# Substitutions in a minibinder against a bacteriophage protein

The target is a bacteriophage protein.

Target sequence: MLNLKAVTAGLATVAALISAPSAHADRVDDYVAAYGQDAICPVLDEYPTNAGILGIVNHLVDSEGFTSYSAGLVIAHSVILFCPKHVSVLRKFADTYNGTRSV

Starting binder: RYERIIKRAAKAGKPSKKAKKLAKFFKKNAKKYKDKGKSKYAPAGFEDFGSMSEEEILEEARTLRKMARENGVPLSDDD

Predicted structure:
Amino acid sequence: MLNLKAVTAGLATVAALISAPSAHADRVDDYVAAYGQDAICPVLDEYPTNAGILGIVNHLVDSEGFTSYSAGLVIAHSVILFCPKHVSVLRKFADTYNGTRSV
Amino acid sequence: RYERIIKRAAKAGKPSKKAKKLAKFFKKNAKKYKDKGKSKYAPAGFEDFGSMSEEEILEEARTLRKMARENGVPLSDDD
Repeated sequence: MLNLKAVTAGLATVAALISAPSAHADRVDDYVAAYGQDAICPVLDEYPTNAGILGIVNHLVDSEGFTSYSAGLVIAHSVILFCPKHVSVLRKFADTYNGTRSV
Repeated sequence: RYERIIKRAAKAGKPSKKAKKLAKFFKKNAKKYKDKGKSKYAPAGFEDFGSMSEEEILEEARTLRKMARENGVPLSDDD
């Protein structure tokens, strides 16, 4: 998967066909289950903004070995399951960030 | 998809000390981005939200949280 040109966003893995443990979806599920309610949600409670999202993503990508895509999945699943009041923050982030700069 | 997350959350039980440490790291990073106002990453994976209305997402969330409680997940509030 050296080139990844045919598998842009959703299928782009870090390196090999299985760069994460058996599947990155498993790792996402594990992280959400372990830390979604008690780590991710509290951060968004304090920073219900793009900064809160980026703070989580930065750590997940830099320190936990997630991709930007799988880090986004961790956040999305954590919010919808544990703190759905933050759904609007995620939608605004996705709309604004994909278009231009973050808010 | 959420069935797997719910099963694992039920097995995990109460929040761990690691979760509290992670919350501190996340807040530290969030503070950094609040001060700079710029982003280094463009996370993806929010496509599910983009195709659903906010009300549809919230209804799904209520259903998922009810399932989670039925499976023993210690949800706090937000209902």

Every structure and change in binding described here is computed, not measured.

## Variant 1: Y41A, A42G, A44S

Claim: this variant is predicted to bind better than the template, the best design so far (here, the starting binder). Agree or disagree?

Result: Disagree; predicted binding is about equal. In the binder's central loop, A41 gives up the tyrosine's contacts with target V57, N58 and V61 and its hydrogen bond to D62. Binder G42 and S44 only graze the target. The contacts do not explain why these losses are tolerated. The template stays.

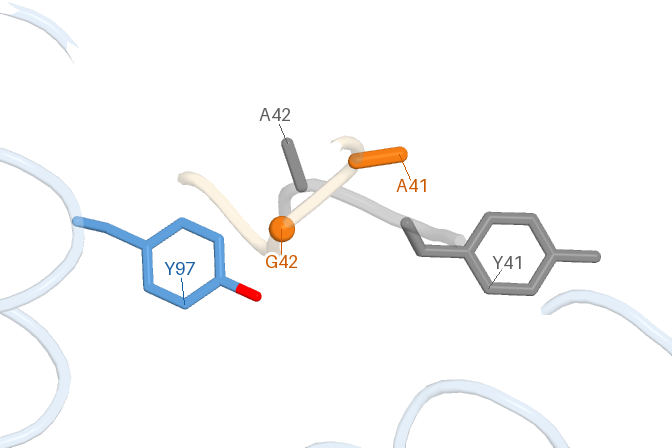
Y41A and A42G near target Y97, with the old binder laid onto the new pose, old side chains in gray, new ones in orange and target residues in blue. Dashes in these pictures mark polar contacts in a single prediction; only those that persist from model to model count as bonds in the text.

## Variant 2: A44I, F49L, S76N

Is binding predicted to be tighter or looser after these substitutions?

Result: Tighter, in the model. Binder A44 touches target Y69, whereas I44 reaches V57, S68, F93 and Y97, a largely nonpolar patch suited to isoleucine. In helix 3, L49 keeps target I80 and L90, loses A76 and hydrogen-bonds through its backbone to R91. Binder N76 retains a backbone bond to target Q37. No single substitution can be credited, and all three enter the new template.

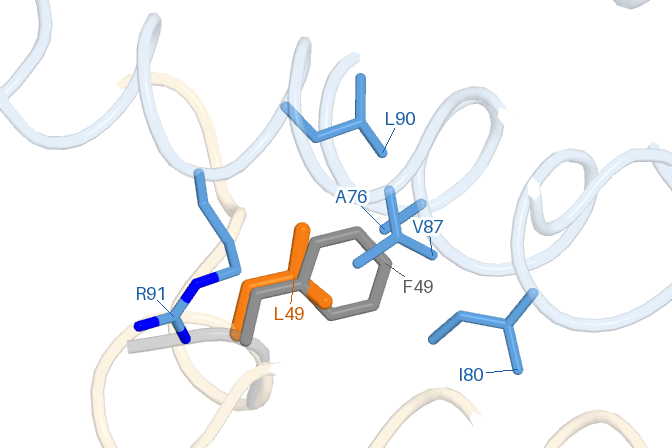
F49L among target A76, I80, V87, L90 and R91.

## Variant 3: P15R, P43K, N76Q

Which direction does predicted affinity move with these loop substitutions?

Result: Nowhere; the prediction stays about level. Binder R15 only brushes target D38, against which the proline rests. Binder K43 gains a backbone hydrogen bond with target Y69, and Q76 adds a bond to target D38. Such bonds may do little more than replace bonds to water. The template is unchanged.

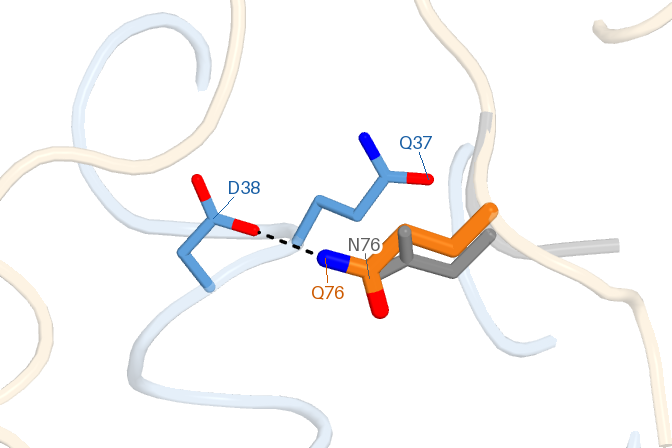
N76Q beside target Q37 and D38.

## Variant 4: F46M

Claim: F46M makes a better predicted binder than the template. Agree or disagree?

Result: Disagree; the two are modelled as about equal. From the central loop, F46 fills a hydrophobic site formed by target I53, G72, I75, A76, L90, F93 and A94. Methionine keeps I75, L90 and F93, suggesting that a flexible nonpolar side chain can stand in for the ring. The template keeps F46.

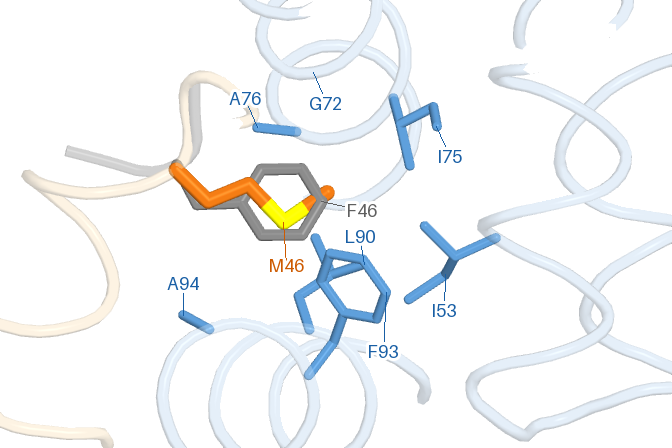
F46M among target I53, G72, I75, A76, L90, F93 and A94.

## Variant 5: K18Y, L22I, G45H

Should we expect tighter or looser binding?

Result: Neither, really, in the prediction. In binder helix 2, Y18 largely loses the lysine's contact with target Y35, while I22 keeps Y35 and trades target H59 for A39. In the loop, H45 leans on target Y69 in place of the glycine's backbone hydrogen bond. These exchanges may cancel, and the template stays.

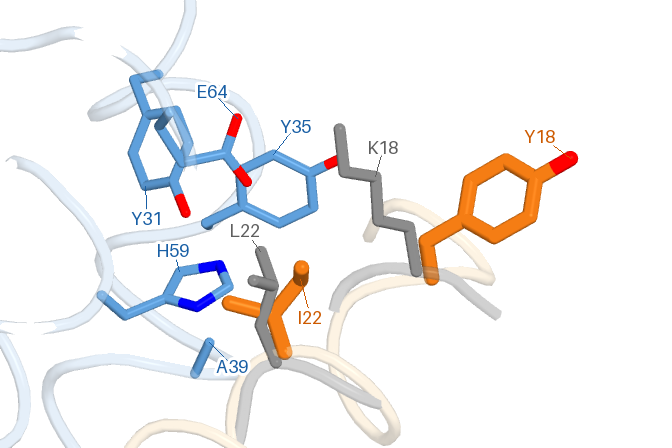
L22I and K18Y near target Y35, A39 and H59.

## Variant 6: R4K, Y33F, I44A

Which way does computed affinity move with this set?

Result: Computed affinity stays roughly put. Binder K4 keeps the salt bridge to target D26 but loses D29. Binder F33 preserves the ring's packing without its hydrogen bond to target N58. Binder A44 leaves the nonpolar patch for target Y69 and a backbone bond with S68, so isoleucine seems dispensable, at least in this combination. The template is retained.

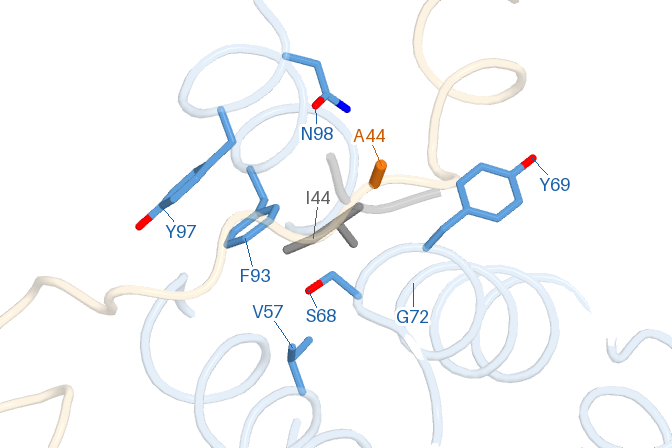
I44A near target V57, S68, Y69, F93 and Y97.

## Variant 7: S16F, F26Y, A30L

Claim: this variant outperforms the template in predicted binding. Agree or disagree?

Result: Disagree; it is predicted to bind worse. Binder F16 gains target A34. In helix 2, Y26 adds a hydrogen bond to target Y31 but loses A39, and L30 touches target G52 as well as Y47. Between them, binder N29 loses its hydrogen bonds to target G55 and N58. Added bulk may unseat the helix, though no substitution is tested alone. The template stays.

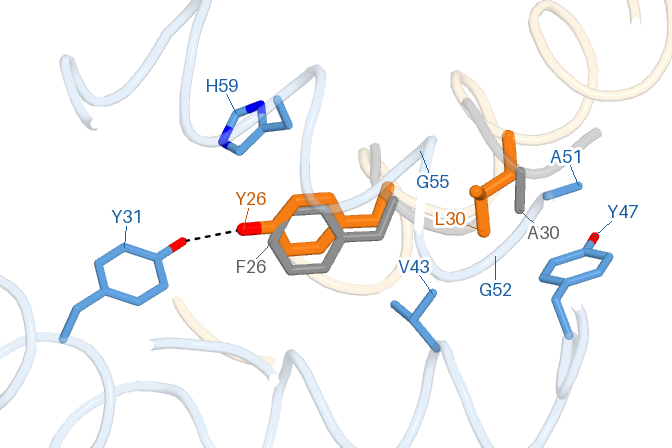
F26Y and A30L facing target Y31, V43, Y47, G52, G55 and H59.

## Variant 8: A9L, Y33F, L58G

Tighter or looser modelled binding after these helix substitutions?

Result: Looser, as modelled. Binder L9 adds target F82 to its contact with A33, and F33 again lacks the bond to target N58. In helix 4, G58 abandons the leucine's contacts with target P84 and V87. Since Y33F is tolerated in variant 6, glycine's lost packing and poor helix propensity are plausible causes, although A9L may contribute. None is kept.

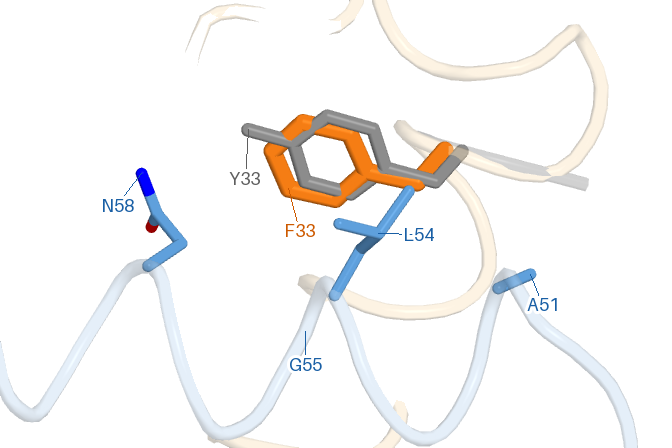
Y33F against target A51, L54, G55 and N58.

## Variant 9: R4G, Y41F, E47K, D78E

In which direction do these substitutions shift predicted affinity?

Result: Predicted affinity hardly moves. Binder G4 loses the salt bridges to target D26 and D29. Binder F41 keeps its packing without the hydrogen bonds to target N58 and D62, and K47 loses the bond to target Y69. Binder position 78 has no lasting contact either way. These polar links appear expendable, or are offset elsewhere. The template stands.

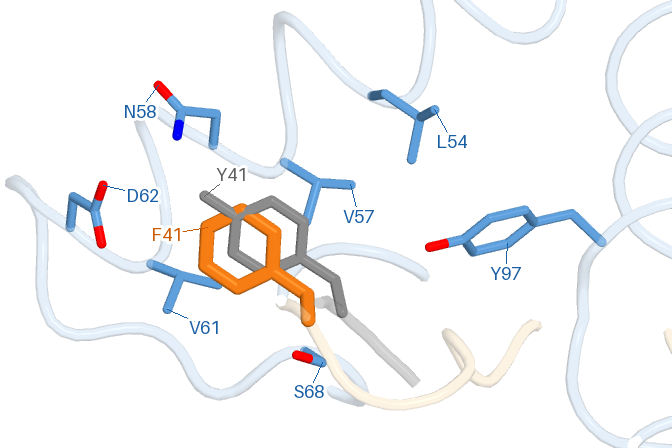
Y41F beside target V57, N58, V61 and D62.

## Variant 10: A19R, Y41V, S53D, R65M

Claim: this variant is expected to bind better than the template. Agree or disagree?

Result: Disagree; expected binding is weaker. Binder R19 gains a salt bridge to target D38, but V41 exchanges all the tyrosine's contacts for target L54. Binder D53 loses a faint contact with target R91, and M65 cannot make the arginine's hydrogen bonds to the target backbone at L81 and F82. Variant 1 tolerates losing the ring at 41, so that alone is a doubtful explanation. The cause is unresolved, and the template stays.

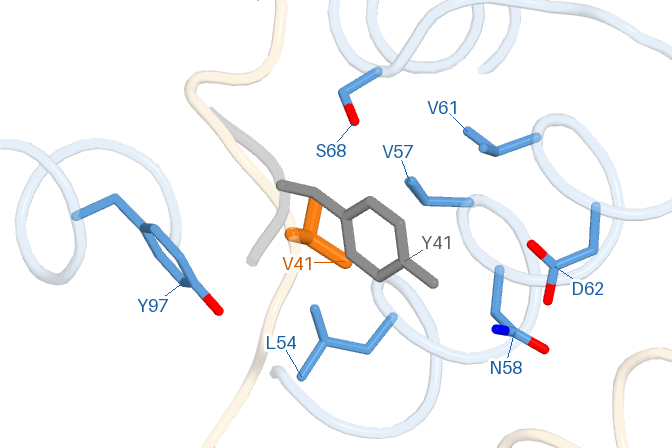
Y41V near target L54, V57, N58, V61 and D62.

## Variant 11: I6F, L22I, A30K, D48N

Does the model give tighter or looser binding here?

Result: Far looser, by prediction. Binder F6 still meets target L81, I22 repeats the exchange tolerated in variant 5, and binder position 48 remains unengaged. Binder K30 reaches target A51 as well as Y47, while its neighbor N29 loses the hydrogen bond to the target's G55 backbone. The parallel with variant 7 suggests, without proving, that position 30 needs a small side chain. The template is unchanged.

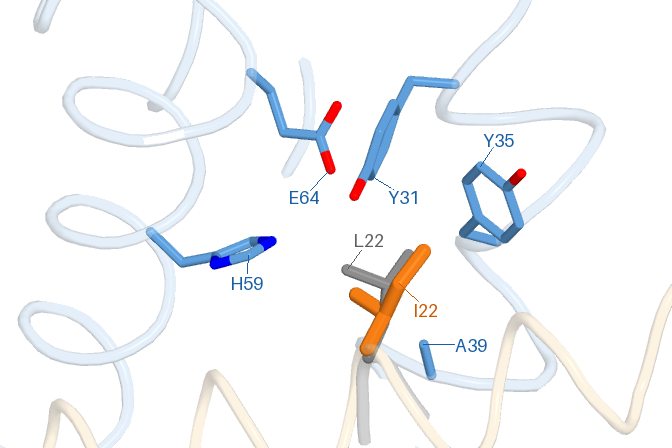
L22I near target Y35, A39 and H59.

## Variant 12: A23I

Which direction does modelled affinity move with A23I?

Result: Nowhere much, as modelled. In helix 2, the alanine touches only target A39, whereas isoleucine also reaches P42 and V43. Meanwhile, binder A19 loses target Y35 and binder K27 loses target V43. The larger side chain seems to redistribute packing without improving it. The template keeps A23.

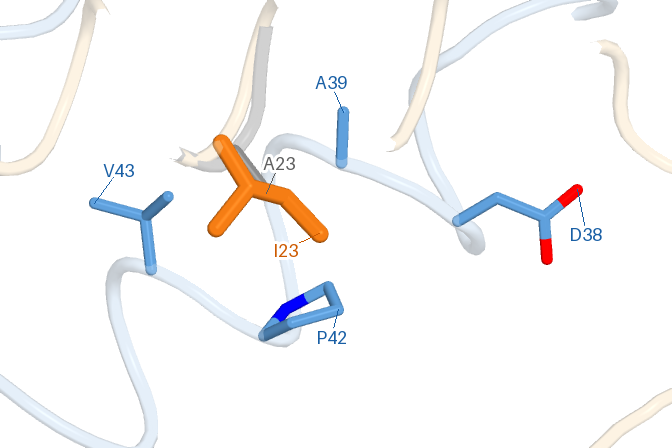
A23I beside target D38, A39, P42 and V43.

## Variant 13: R1S

Claim: R1S improves predicted binding over the template. Agree or disagree?

Result: Agree, it is predicted to bind better. At the binder's N-terminus, arginine only skims target D29, whereas serine hydrogen-bonds to it through the backbone. A smaller side chain may let the chain end settle against this acidic residue. The gain belongs to R1S alone, and this variant becomes the template.

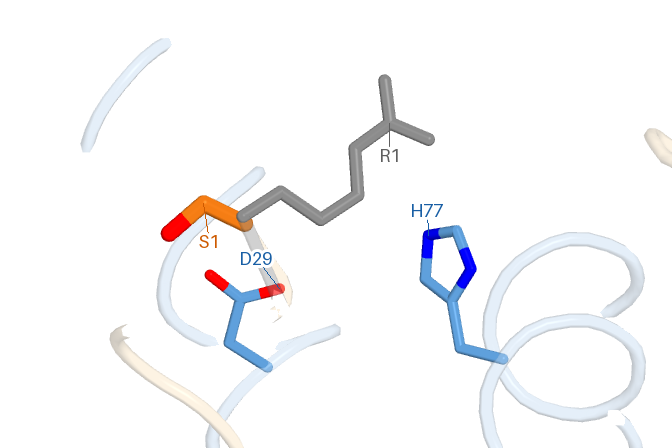
R1S near target D29 and H77.

## Variant 14: F25L, K27L, A42I, D79N

Tighter or looser computed binding after this combination?

Result: Computed binding is tighter. In helix 2, L25 meets target H59, where the phenylalanine has no lasting contact. Binder L27 keeps target V43, E46 and Y47 while giving up the salt bridge to E46. In the central loop, I42 rests against target Y97 and R101, beyond the alanine's glancing reach. At the previously unengaged C-terminus, N79 touches target F82 and C83 and hydrogen-bonds to the backbone of F82 and K85. Nonpolar coverage and an anchored tail may both help. All four substitutions join the template.

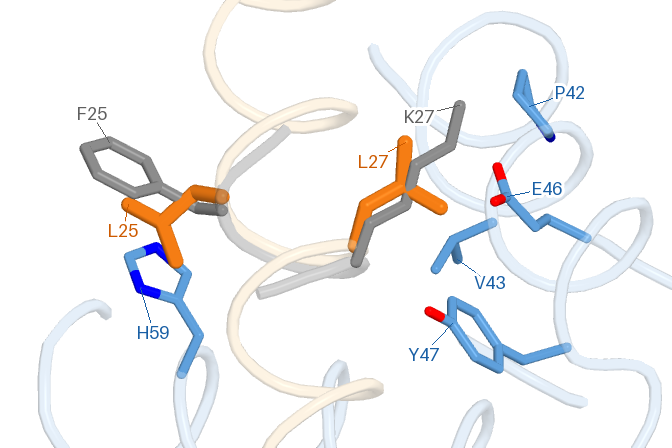
K27L and F25L facing target V43, E46, Y47 and H59.

## Variant 15: R65Q

Which way does R65Q move predicted affinity?

Result: The prediction stays about where it is. In helix 4, glutamine keeps the hydrogen bond to the target's L81 backbone and the contact with P84, but loses the bond to F82 and the packing against L81. A neutral hydrogen-bond donor apparently suffices. The template keeps R65.

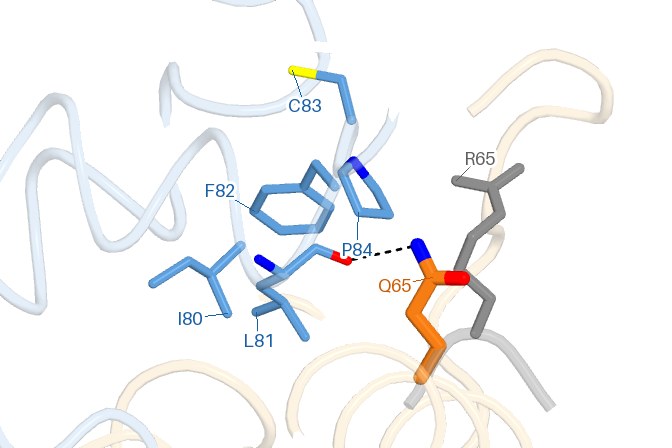
R65Q beside target L81, F82 and P84.

## Variant 16: S1T, M52I, I57H, N76E

Claim: this variant is a better predicted binder than the template. Agree or disagree?

Result: Disagree; predicted binding is much worse. Binder T1 loses the backbone bond to target D29, while I52 keeps its own to target R91. In helix 4, H57 retains target V87 but loses I80 and R91. Binder E76 still holds target Q37 but brings a negative charge near D38. A loosened terminus, lost packing and repulsion could each contribute. The template stays.

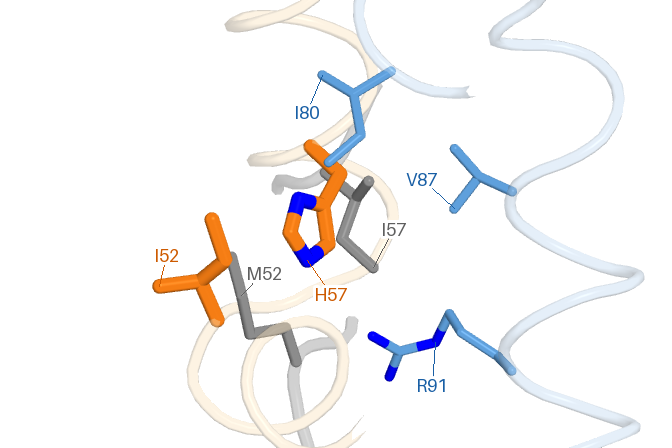
I57H and M52I near target I80, V87 and R91.

## Variant 17: V73F

Is tighter or looser binding expected after V73F?

Result: Much looser binding is expected. In the binder's tail, valine scarcely reaches target F82, whereas phenylalanine presses against F82 and Q37. However, binder D78 loses its backbone bond to target K85, and binder R65 loses packing against target L81. The ring may displace neighboring parts of the interface. The template keeps V73.

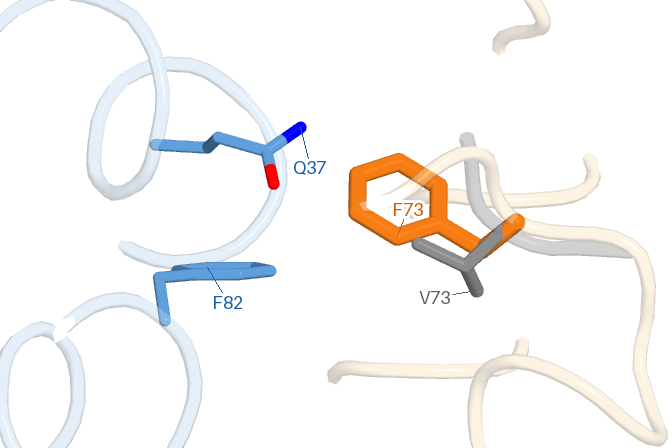
V73F beside target Q37 and F82.

## The overall best design

Variant 14 is the best design, carrying R1S, F25L, K27L, A42I, A44I, F49L, S76N and D79N. It is predicted to bind far better than the starting binder, and its interface is modelled with confidence.

Final sequence: SYERIIKRAAKAGKPSKKAKKLAKLFLKNAKKYKDKGKSKYIPIGFEDLGSMSEEEILEEARTLRKMARENGVPLNDDN

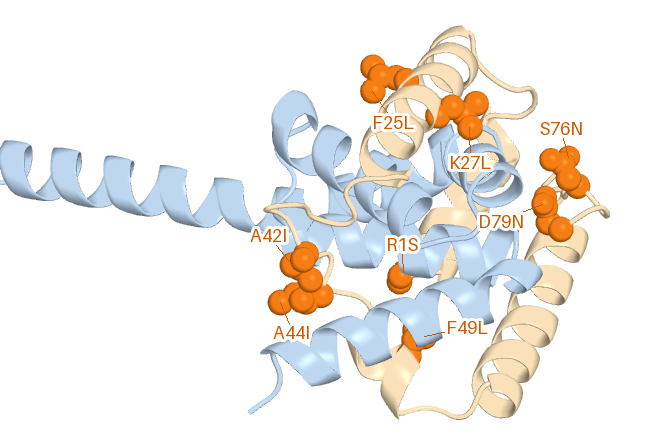
The final complex, with the target in pale blue, the binder in pale orange and side chains that differ from the start as orange spheres.

## What this target wants from a binder

The predictions favor broad nonpolar coverage. Binder F26 and Y33 seat helix 2 against target V43, L54, I56 and H59, joined by leucines at 25 and 27. Binder position 46, as phenylalanine or methionine, meets target L90 and F93, with aliphatic residues nearby at 42, 44 and 49. Binder I57 and L58 cover target I80, P84 and V87. Most of these preferences are inferred from grouped substitutions.

At the edges, the predictions favor hydrogen bonds involving the backbone: serine at binder position 1 for target D29, arginine or glutamine at 65 for target L81, and neutral amides at 76 and 79 for target Q37 and F82. The salt bridges from binder positions 4 and 27 and the hydroxyls at 33 and 41 appear optional.

The clearest thing to avoid is phenylalanine at binder position 73. Less certainly, the predictions disfavor large side chains at 30, histidine at 57, glycine at 58 and an acidic residue at 76 beside target D38.